Designing an antibody against a Jeotgalibaca cupin protein

The target is a cupin type-2 domain-containing protein from Jeotgalibaca: MSEFVHQEDHFNPISDYSERAIAVYNDDLMAVKVRFNQLTDDRNMHQHMHQQLTYVVRGSFRFYKDDEEIVVKAGDSLLFEPHVRHGCIPLEVNSELFDIFTPMRDEFLDVTKSN

The starting antibody Fv, numbered sequentially along each chain: VH: EVQLVESGGGLVQPGGSLRLSCAASGFTSRSQPMHWVRQAPGKGLEWVASIRLVRGRTYYADSVKGRFTISADTSKNTAYLQMNSLRAEDTAVYYCAREGRIDNYGDNLFFEYWGQGTLVTVSS VL: DIQMTQSPSSLSASVGDRVTITCRASQSIYDALAWYQQKPGKAPKLLIYSADKLLSGVPSRFSGSRSGTDFTLTISSLQPEDFATYYCQQYADYSLTFGQGTKVEIK

Backbone model:
């Protein structure tokens, strides 16, 4: 039997200008939220084996994919195939993304720190 | 300081068993993946096994599948490598290694942190 | 398994020389490649990740590049502390593999 999968958001800083919360996940996919609380010129170009669907929750972004770029705003969606190099910068303070990965990204569950 | 310290190496006969330990200290997270990489004398690096701690997923090189088991005790911040049915070609320095979480958005399956290694010698 | 073929196996060079080391992947690994330096009796040290991204604290004379499945580590002006063995490592999936290494020796 399936049940609702739900948890409250808990944002953790991932840089001086951004923070991430794990929204929900199971064995097959994971959704996360990323908020940019400051503007930055750092594109954060990266790649991963997980396919990524991105929805812009608030604000606007310039996204980069290899040599291409596009400006997207709240309500827009983007899809990134596995391993595609991509990154973004926020164009407004407090811009926010909702990212869905398949398969799930278990490395994002590592939020416990040693003292 | 961040440290990884391997122990449990030694001399063992072919067909024997040995358990290696890797104690981690100074890391900000106890849930980061742990890896074993070995290096036979005069040879290159060979990845052996990985464990992703939060969901317990394990991965093995074909050369050790069925003979080696990686595990961890997160309360002790320690990973283990149980090595059974040892062969002469398993003779190597065994390093434990950890990802550095350098890339906040991409894959980090590369090793910023390494121990000093522990020698396993398999000979009659 | 993804094979990483590293060349040359060894090379001799003088301080100040430009050194180039290559790795070829048996299939596409995109940018999922790291480079390590290892000195005798020591654990490997990470230099570059994601094919061309230099780890903080690594001298700028080190650089990486990719062309298709061919990857290059370049040392623009070799220094005495750069005599070591260099390894590439792919991470396009969870089954990780290293190249066999390139030993850089003093001429």
């Amino acid at each position: 039997m399936s049940e609702f999968v739900h948890q409250e958001d808990h944002f953790n800083p991932i840089s001086d200008y951004s923070e991430r919360a794990i929204a929900v996940y199971n064995d097959d996919l994971m959704a996360v939220k990323v908020r940019f609380n400051q503007l930055t010129d750092d594109r954060n170009m990266h790649q991963h084996m997980h396919q990524q669907l991105t929805y812009v929750v608030r604000g606007s972004f310039r996204f980069y994919k290899d040599d291409e770029e596009i400006v997207v705003k709240a309500g827009d969606s983007l899809l990134f195939e596995p391993h595609v190099r991509h990154g973004c910068i926020p164009l407004e303070v407090n811009s926010e993304l909702f990212d869905i990965f398949t398969p799930m990204r278990d490395e994002f569950l590592d939020v416990t720190k040693s003292n | 300081e961040v440290q990884l310290v391997e122990s449990g190496g030694g001399l063992v006969q072919p067909g024997g068993s040995l358990r290696l330990s890797c104690a981690a200290s100074g890391f900000t997270s106890r849930s980061q993946p742990m890896h074993w990489v070995r290096q036979a004398p005069g040879k290159g690096l060979e990845w052996v096994a990985s464990i992703r701690l939060v969901r317990g997923r394990t991965y093995y090189a074909d050369s050790v599948k069925g003979r080696f088991t990686i595990s961890a005790d997160t309360s002790k911040n320690t990973a283990y490598l149980q090595m059974n049915s040892l062969r002469a070609e398993d003779t190597a320095v065994y390093y434990c290694a950890r990802e550095g979480r350098i890339d906040n958005y991409g894959d980090n399956l590369f090793f910023e942190y390494w121990g000093q290694g522990t020698l396993v010698t398999v000979s009659s | 398994d993804i094979q990483m073929t590293q060349s040359p196996s060894s090379l001799s060079a003088s301080v100040g020389d430009r050194v180039t080391i290559t790795c070829r992947a048996s299939q596409s690994i995109y940018d999922a490649l790291a480079w390590y330096q290892q000195k005798p009796g020591k654990a490997p040290k990470l230099l570059i990740y994601s094919a061309d991204k230099l780890l903080s604290g690594v001298p700028s004379r080190f650089s990486g590049s990719r062309s298709g499945t061919d990857f290059t580590l370049t040392i623009s002006s070799l220094q005495p502390e750069d005599f070591a063995t260099y390894y590439c490592q792919q991470y396009a999936d969870y089954s990780l593999t290293f190249g066999q290494g390139t030993k850089v020796e003093i001429k």

Every structure and outcome here comes from computer prediction, and none from a lab measurement.

The first mutant is heavy-chain Asp103Ala, at a CDR-H3 residue that only grazes the target's His46. Predicted binding is far worse than that of the parent, the best design so far. The mutant has no reliable bound pose. So faint a contact cannot explain the loss, though the aspartate may help shape its loop.

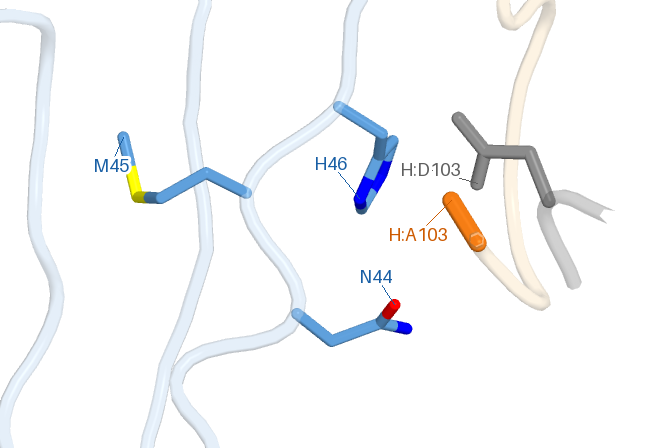
Heavy-chain Asp103Ala beside the target's Asn44, Met45 and His46, with the old side chain gray, the new one orange and the target's residues blue. In every panel, a dashed line is a polar contact in that particular model; the text counts only contacts that most of the models share.

Next, heavy-chain Asp107Ser comes with light-chain Tyr30Leu. The aspartate lies along the target's Gln47 to Met49 and forms a salt bridge with its Arg105, while the CDR-L1 tyrosine rests on its His83. With both in place, the target is predicted to be engaged worse than by the parent. Serine loses the salt bridge and a hydrogen bond to the Met49 backbone, while leucine touches His83 and Val84. The missing polar contacts are a plausible cause, but either edit could be responsible.

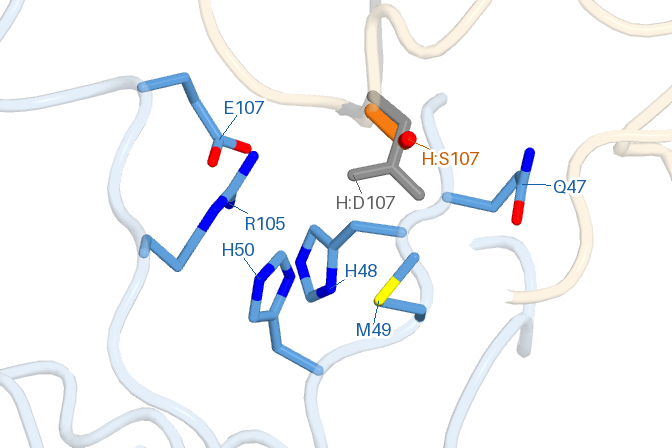
Heavy-chain Asp107Ser with the target's Gln47 to His50, Arg105 and Glu107.

Light-chain Asp31Glu and Asp52Glu lengthen two acids near the target's Arg85, which the first holds in a salt bridge and the second only brushes. The computed outcome is no real change in binding, and the parent stays. Glu31 merely skims the target's Gln47 and Arg85, and Glu52 makes no lasting contact, so that bridge seems dispensable.

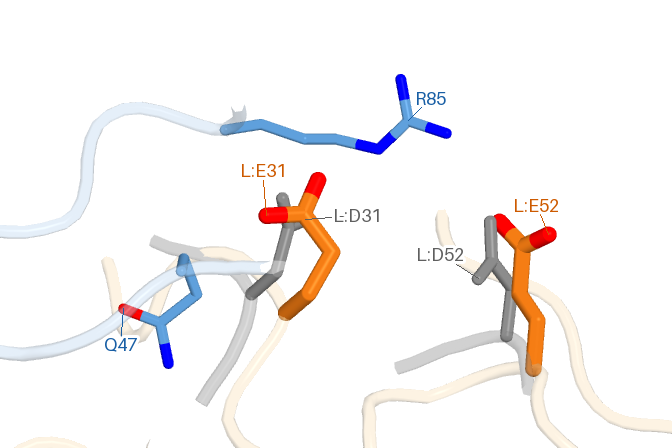
Light-chain Asp31Glu and Asp52Glu with the target's Gln47 and Arg85.

Heavy-chain Arg55Tyr is paired with light-chain Tyr30Leu. The CDR-H2 arginine lies against the target's Met104 and Leu109 and pairs with its Asp27, while the tyrosine meets its His83. Modelled binding is far worse than the parent's. No dependable pose emerges. Tyrosine cannot replace arginine's charge or flexibility, which may matter, although the leucine could share the blame.

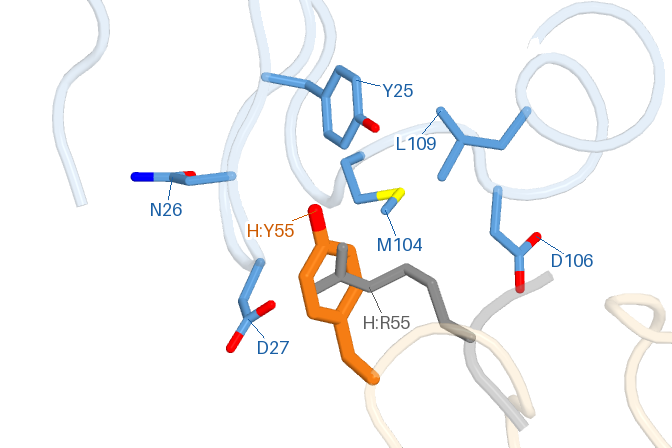
Heavy-chain Arg55Tyr with the target's Asp27, Met104, Asp106 and Leu109.

Light-chain Ala92Phe enlarges a CDR-L3 residue that hardly reaches the target's Met49 and His83. With it, the target is predicted to be engaged better, and this mutant becomes the parent. Phe92 packs against His83 and hydrogen-bonds to it through its own backbone. The ring probably fills space that alanine leaves empty.

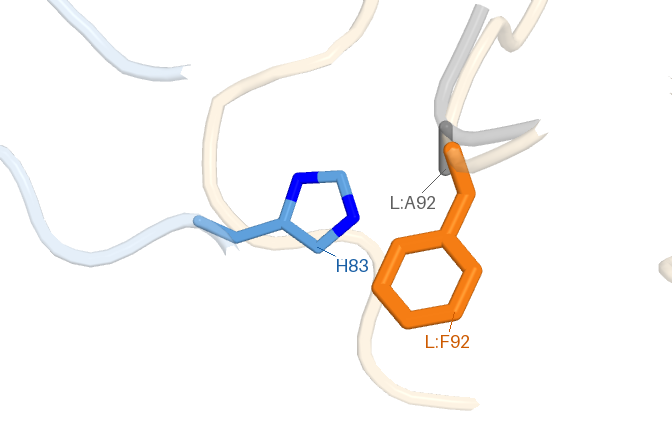
Light-chain Ala92Phe with the target's His83.

Heavy-chain Asn104Lys arrives with light-chain Ala32Gly. The asparagine hydrogen-bonds to the target's Ile14 backbone and Arg20, and the alanine brushes its Gln47. The outcome is a predicted gain in binding, and both edits are carried forward. Lysine keeps both bonds and lays its long side chain against Ile14, while glycine still only brushes Gln47. Heavy-chain Arg30 and Ser31 pick up contacts near the target's C-terminus, and light-chain Phe92 loses its hydrogen bond. The added packing may help, but neither edit is tested alone.

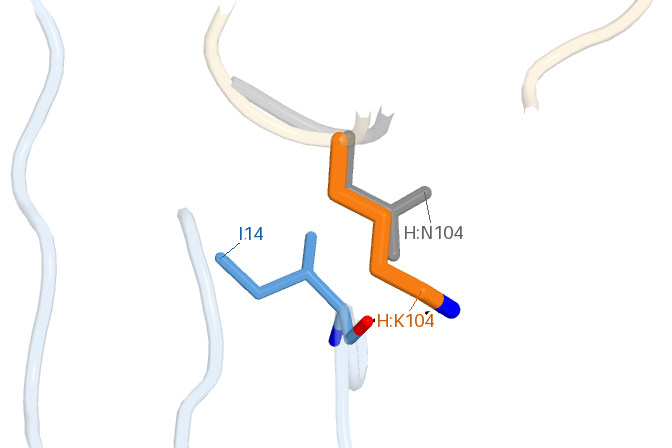
Heavy-chain Asn104Lys with the target's Ile14.

Heavy-chain Tyr105Leu and Asp107Ser both alter CDR-H3. The tyrosine sits against the target's Ile14, Asn44 and His46 and hydrogen-bonds to its Ser18, while the aspartate follows its Gln47 to Met49. Predicted binding is worse than the parent's. Serine keeps the contacts along that stretch, but leucine reaches neither Ile14 nor Ser18. It may underfill the site, though Ser107 has now appeared in two losing pairs.

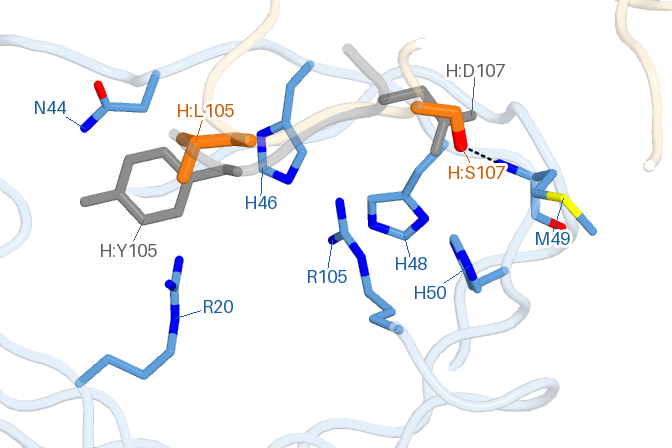
Heavy-chain Tyr105Leu and Asp107Ser with the target's Arg20, Asn44, His46, His48, Met49 and Arg105.

In this parent, heavy-chain Arg57 forms a salt bridge with the target's Asp27, and light-chain Tyr30 leans on its His83. With Arg57Lys and Tyr30Thr in place, the target is engaged worse in the prediction. Lysine makes no stable contact, whereas threonine touches His83 and hydrogen-bonds to the target's Gln47. That new bond apparently cannot offset losing the bridge, the aromatic ring, or both.

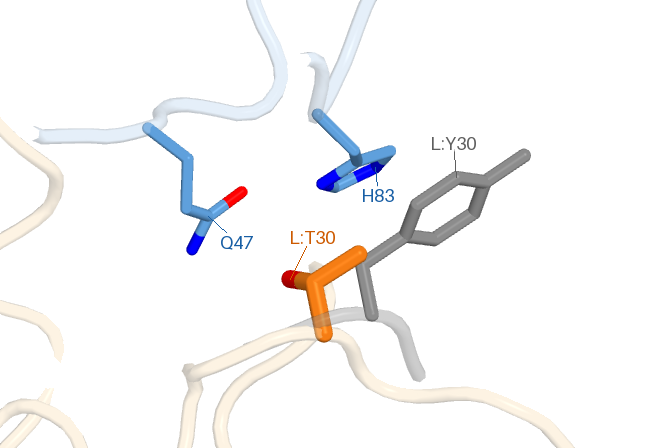
Light-chain Tyr30Thr with the target's Gln47 and His83.

Heavy-chain Arg30Asn changes a CDR-H1 residue touching the target's Thr112, and heavy-chain Tyr105Trp enlarges the ring among its Ile14, Ser18, Asn44 and His46. The computed outcome is a gain in binding, making this the new parent. Asn30 has no steady contact. Tryptophan gives up the Ser18 hydrogen bond but keeps the packing and extends it to the target's Val34 and Phe36. Fuller burial against these hydrophobic strand residues is a likely reason, though the edits are not separated.

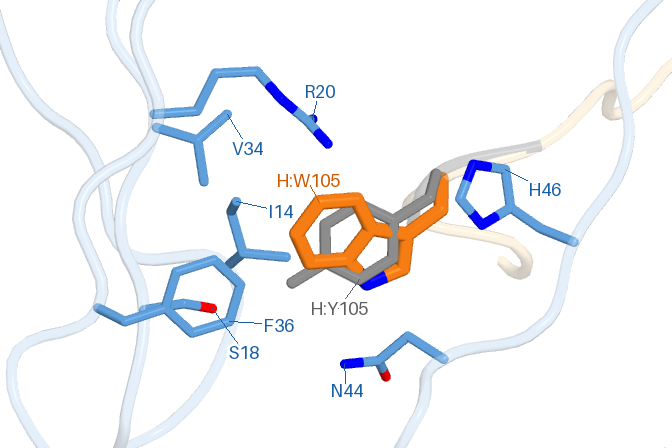
Heavy-chain Tyr105Trp with the target's Ile14, Ser18, Val34, Phe36, Asn44 and His46.

Heavy-chain Arg52Asn replaces a CDR-H2 residue that forms a salt bridge with the target's Asp106. Modelled binding is worse than the parent's. Asparagine still touches and hydrogen-bonds to Asp106, which suggests that a neutral partner is not enough for this acid.

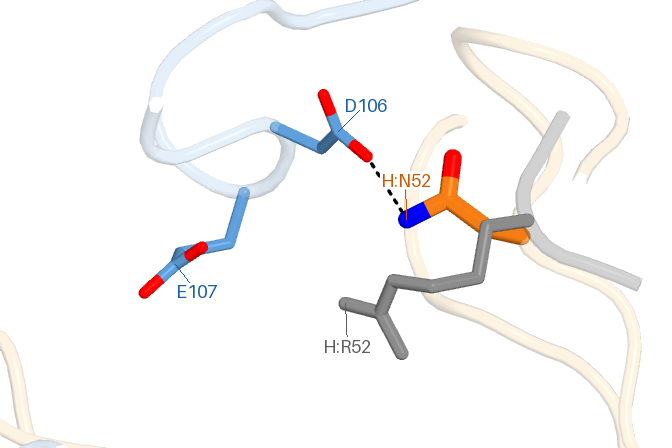
Heavy-chain Arg52Asn with the target's Asp106 and Glu107.

Heavy-chain Arg57Lys returns, now with light-chain Tyr30Leu. Here the arginine only grazes the target's Asp27, and the tyrosine still rests on its His83. The target is predicted to be engaged far worse than by the parent. Lysine has no lasting contact and leucine still meets His83, small shifts that do not explain so large a drop.

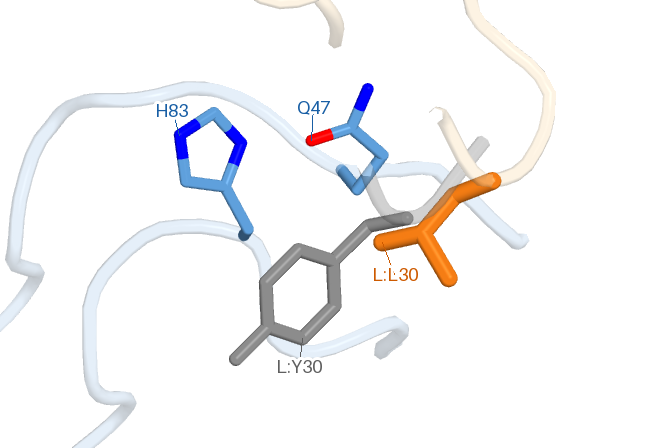
Light-chain Tyr30Leu with the target's Gln47 and His83.

Light-chain Asp93Asn removes a charge from a residue lying against the target's Met49. The outcome is no real change in predicted binding, and the edit is not kept. Asparagine only skims Met49, so neither the charge nor that close contact seems essential.

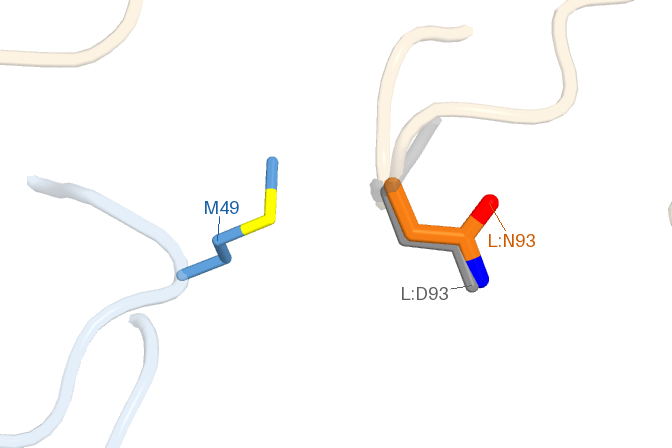
Light-chain Asp93Asn with the target's Met49.

Light-chain Tyr30Thr and Tyr94Phe alter the rings on the target's His83 and Met49, respectively. Computed binding is worse than the parent's. Phenylalanine stays on Met49, while threonine hydrogen-bonds to the target's Gln47 and leaves His83. Every mutant lacking Tyr30 has fared worse, hinting that its ring matters, but each also carries another edit.

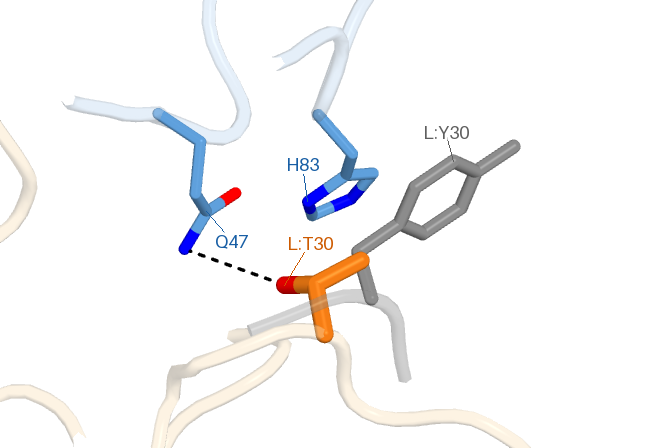
Light-chain Tyr30Thr with the target's Gln47 and His83.

Heavy-chain Ser31Gly comes with light-chain Gly32Ala, which restores the starting residue. The serine just reaches the target's Asp110, and the glycine its Gln47. The target is predicted to be engaged about as well as by the parent, which stays. Both contacts remain faint, so these positions appear to tolerate a swap of small residues.

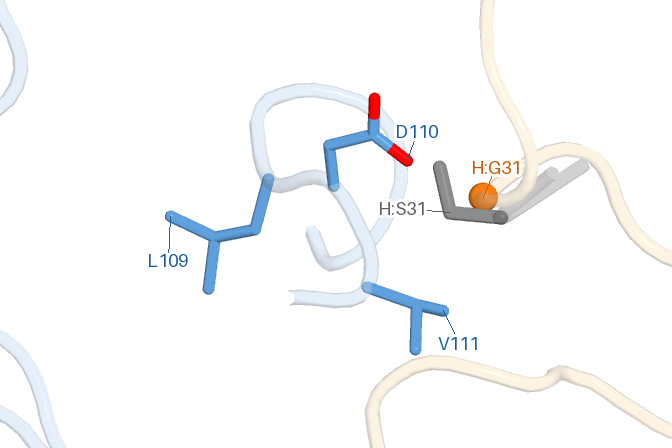
Heavy-chain Ser31Gly with the target's Leu109, Asp110 and Val111.

Heavy-chain Ser29Arg and Trp105Arg replace a serine that brushes the target's Asp110 and the ring that reaches its Ile14, Val34 and Phe36. The outcome is a large predicted loss of binding. Arg29 gains a salt bridge to Asp110, but the new arginine at 105 no longer packs against those three hydrophobic residues. Putting a charge in that nonpolar site is the likelier culprit.

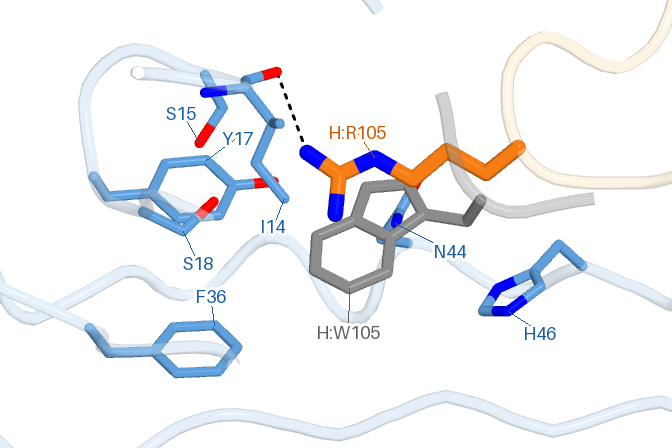
Heavy-chain Trp105Arg with the target's Ile14, Ser18, Phe36, Asn44 and His46.

The best design carries heavy-chain Arg30Asn, Asn104Lys and Tyr105Trp with light-chain Ala32Gly and Ala92Phe. It has a confidently modelled interface and is predicted to bind far better than the start: VH: EVQLVESGGGLVQPGGSLRLSCAASGFTSNSQPMHWVRQAPGKGLEWVASIRLVRGRTYYADSVKGRFTISADTSKNTAYLQMNSLRAEDTAVYYCAREGRIDKWGDNLFFEYWGQGTLVTVSS VL: DIQMTQSPSSLSASVGDRVTITCRASQSIYDGLAWYQQKPGKAPKLLIYSADKLLSGVPSRFSGSRSGTDFTLTISSLQPEDFATYYCQQYFDYSLTFGQGTKVEIK

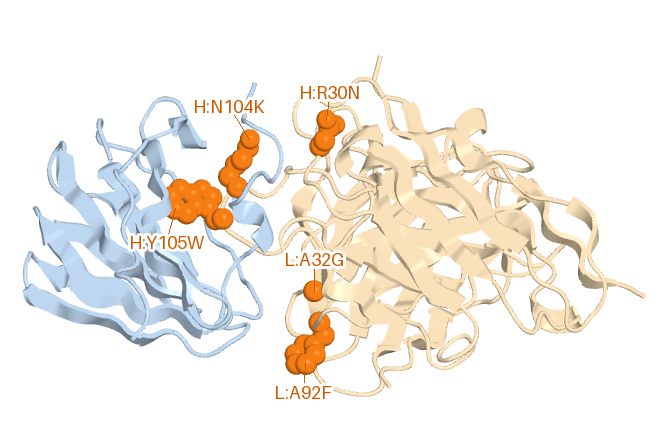
The final complex, with the target pale blue, the binder pale orange and side chains that differ from the start as orange spheres.

For this target, the predictions favor a large aromatic at heavy-chain 105, reaching the target's Ile14, Val34 and Phe36. They favor Lys104 and Asp107 flanking it on the heavy chain, against the target's Ile14 and Gln47 to Met49, and light-chain rings at 30 and 92 against its His83. The target's Asp106 prefers a positive partner at heavy-chain 52.

They argue against removing heavy-chain Asp103 and, less firmly because the edits came in pairs, against leucine or arginine at heavy-chain 105, serine at 107, or replacing its Arg55 and Arg57. Conservative swaps at light-chain 31, 52 and 93 make little predicted difference.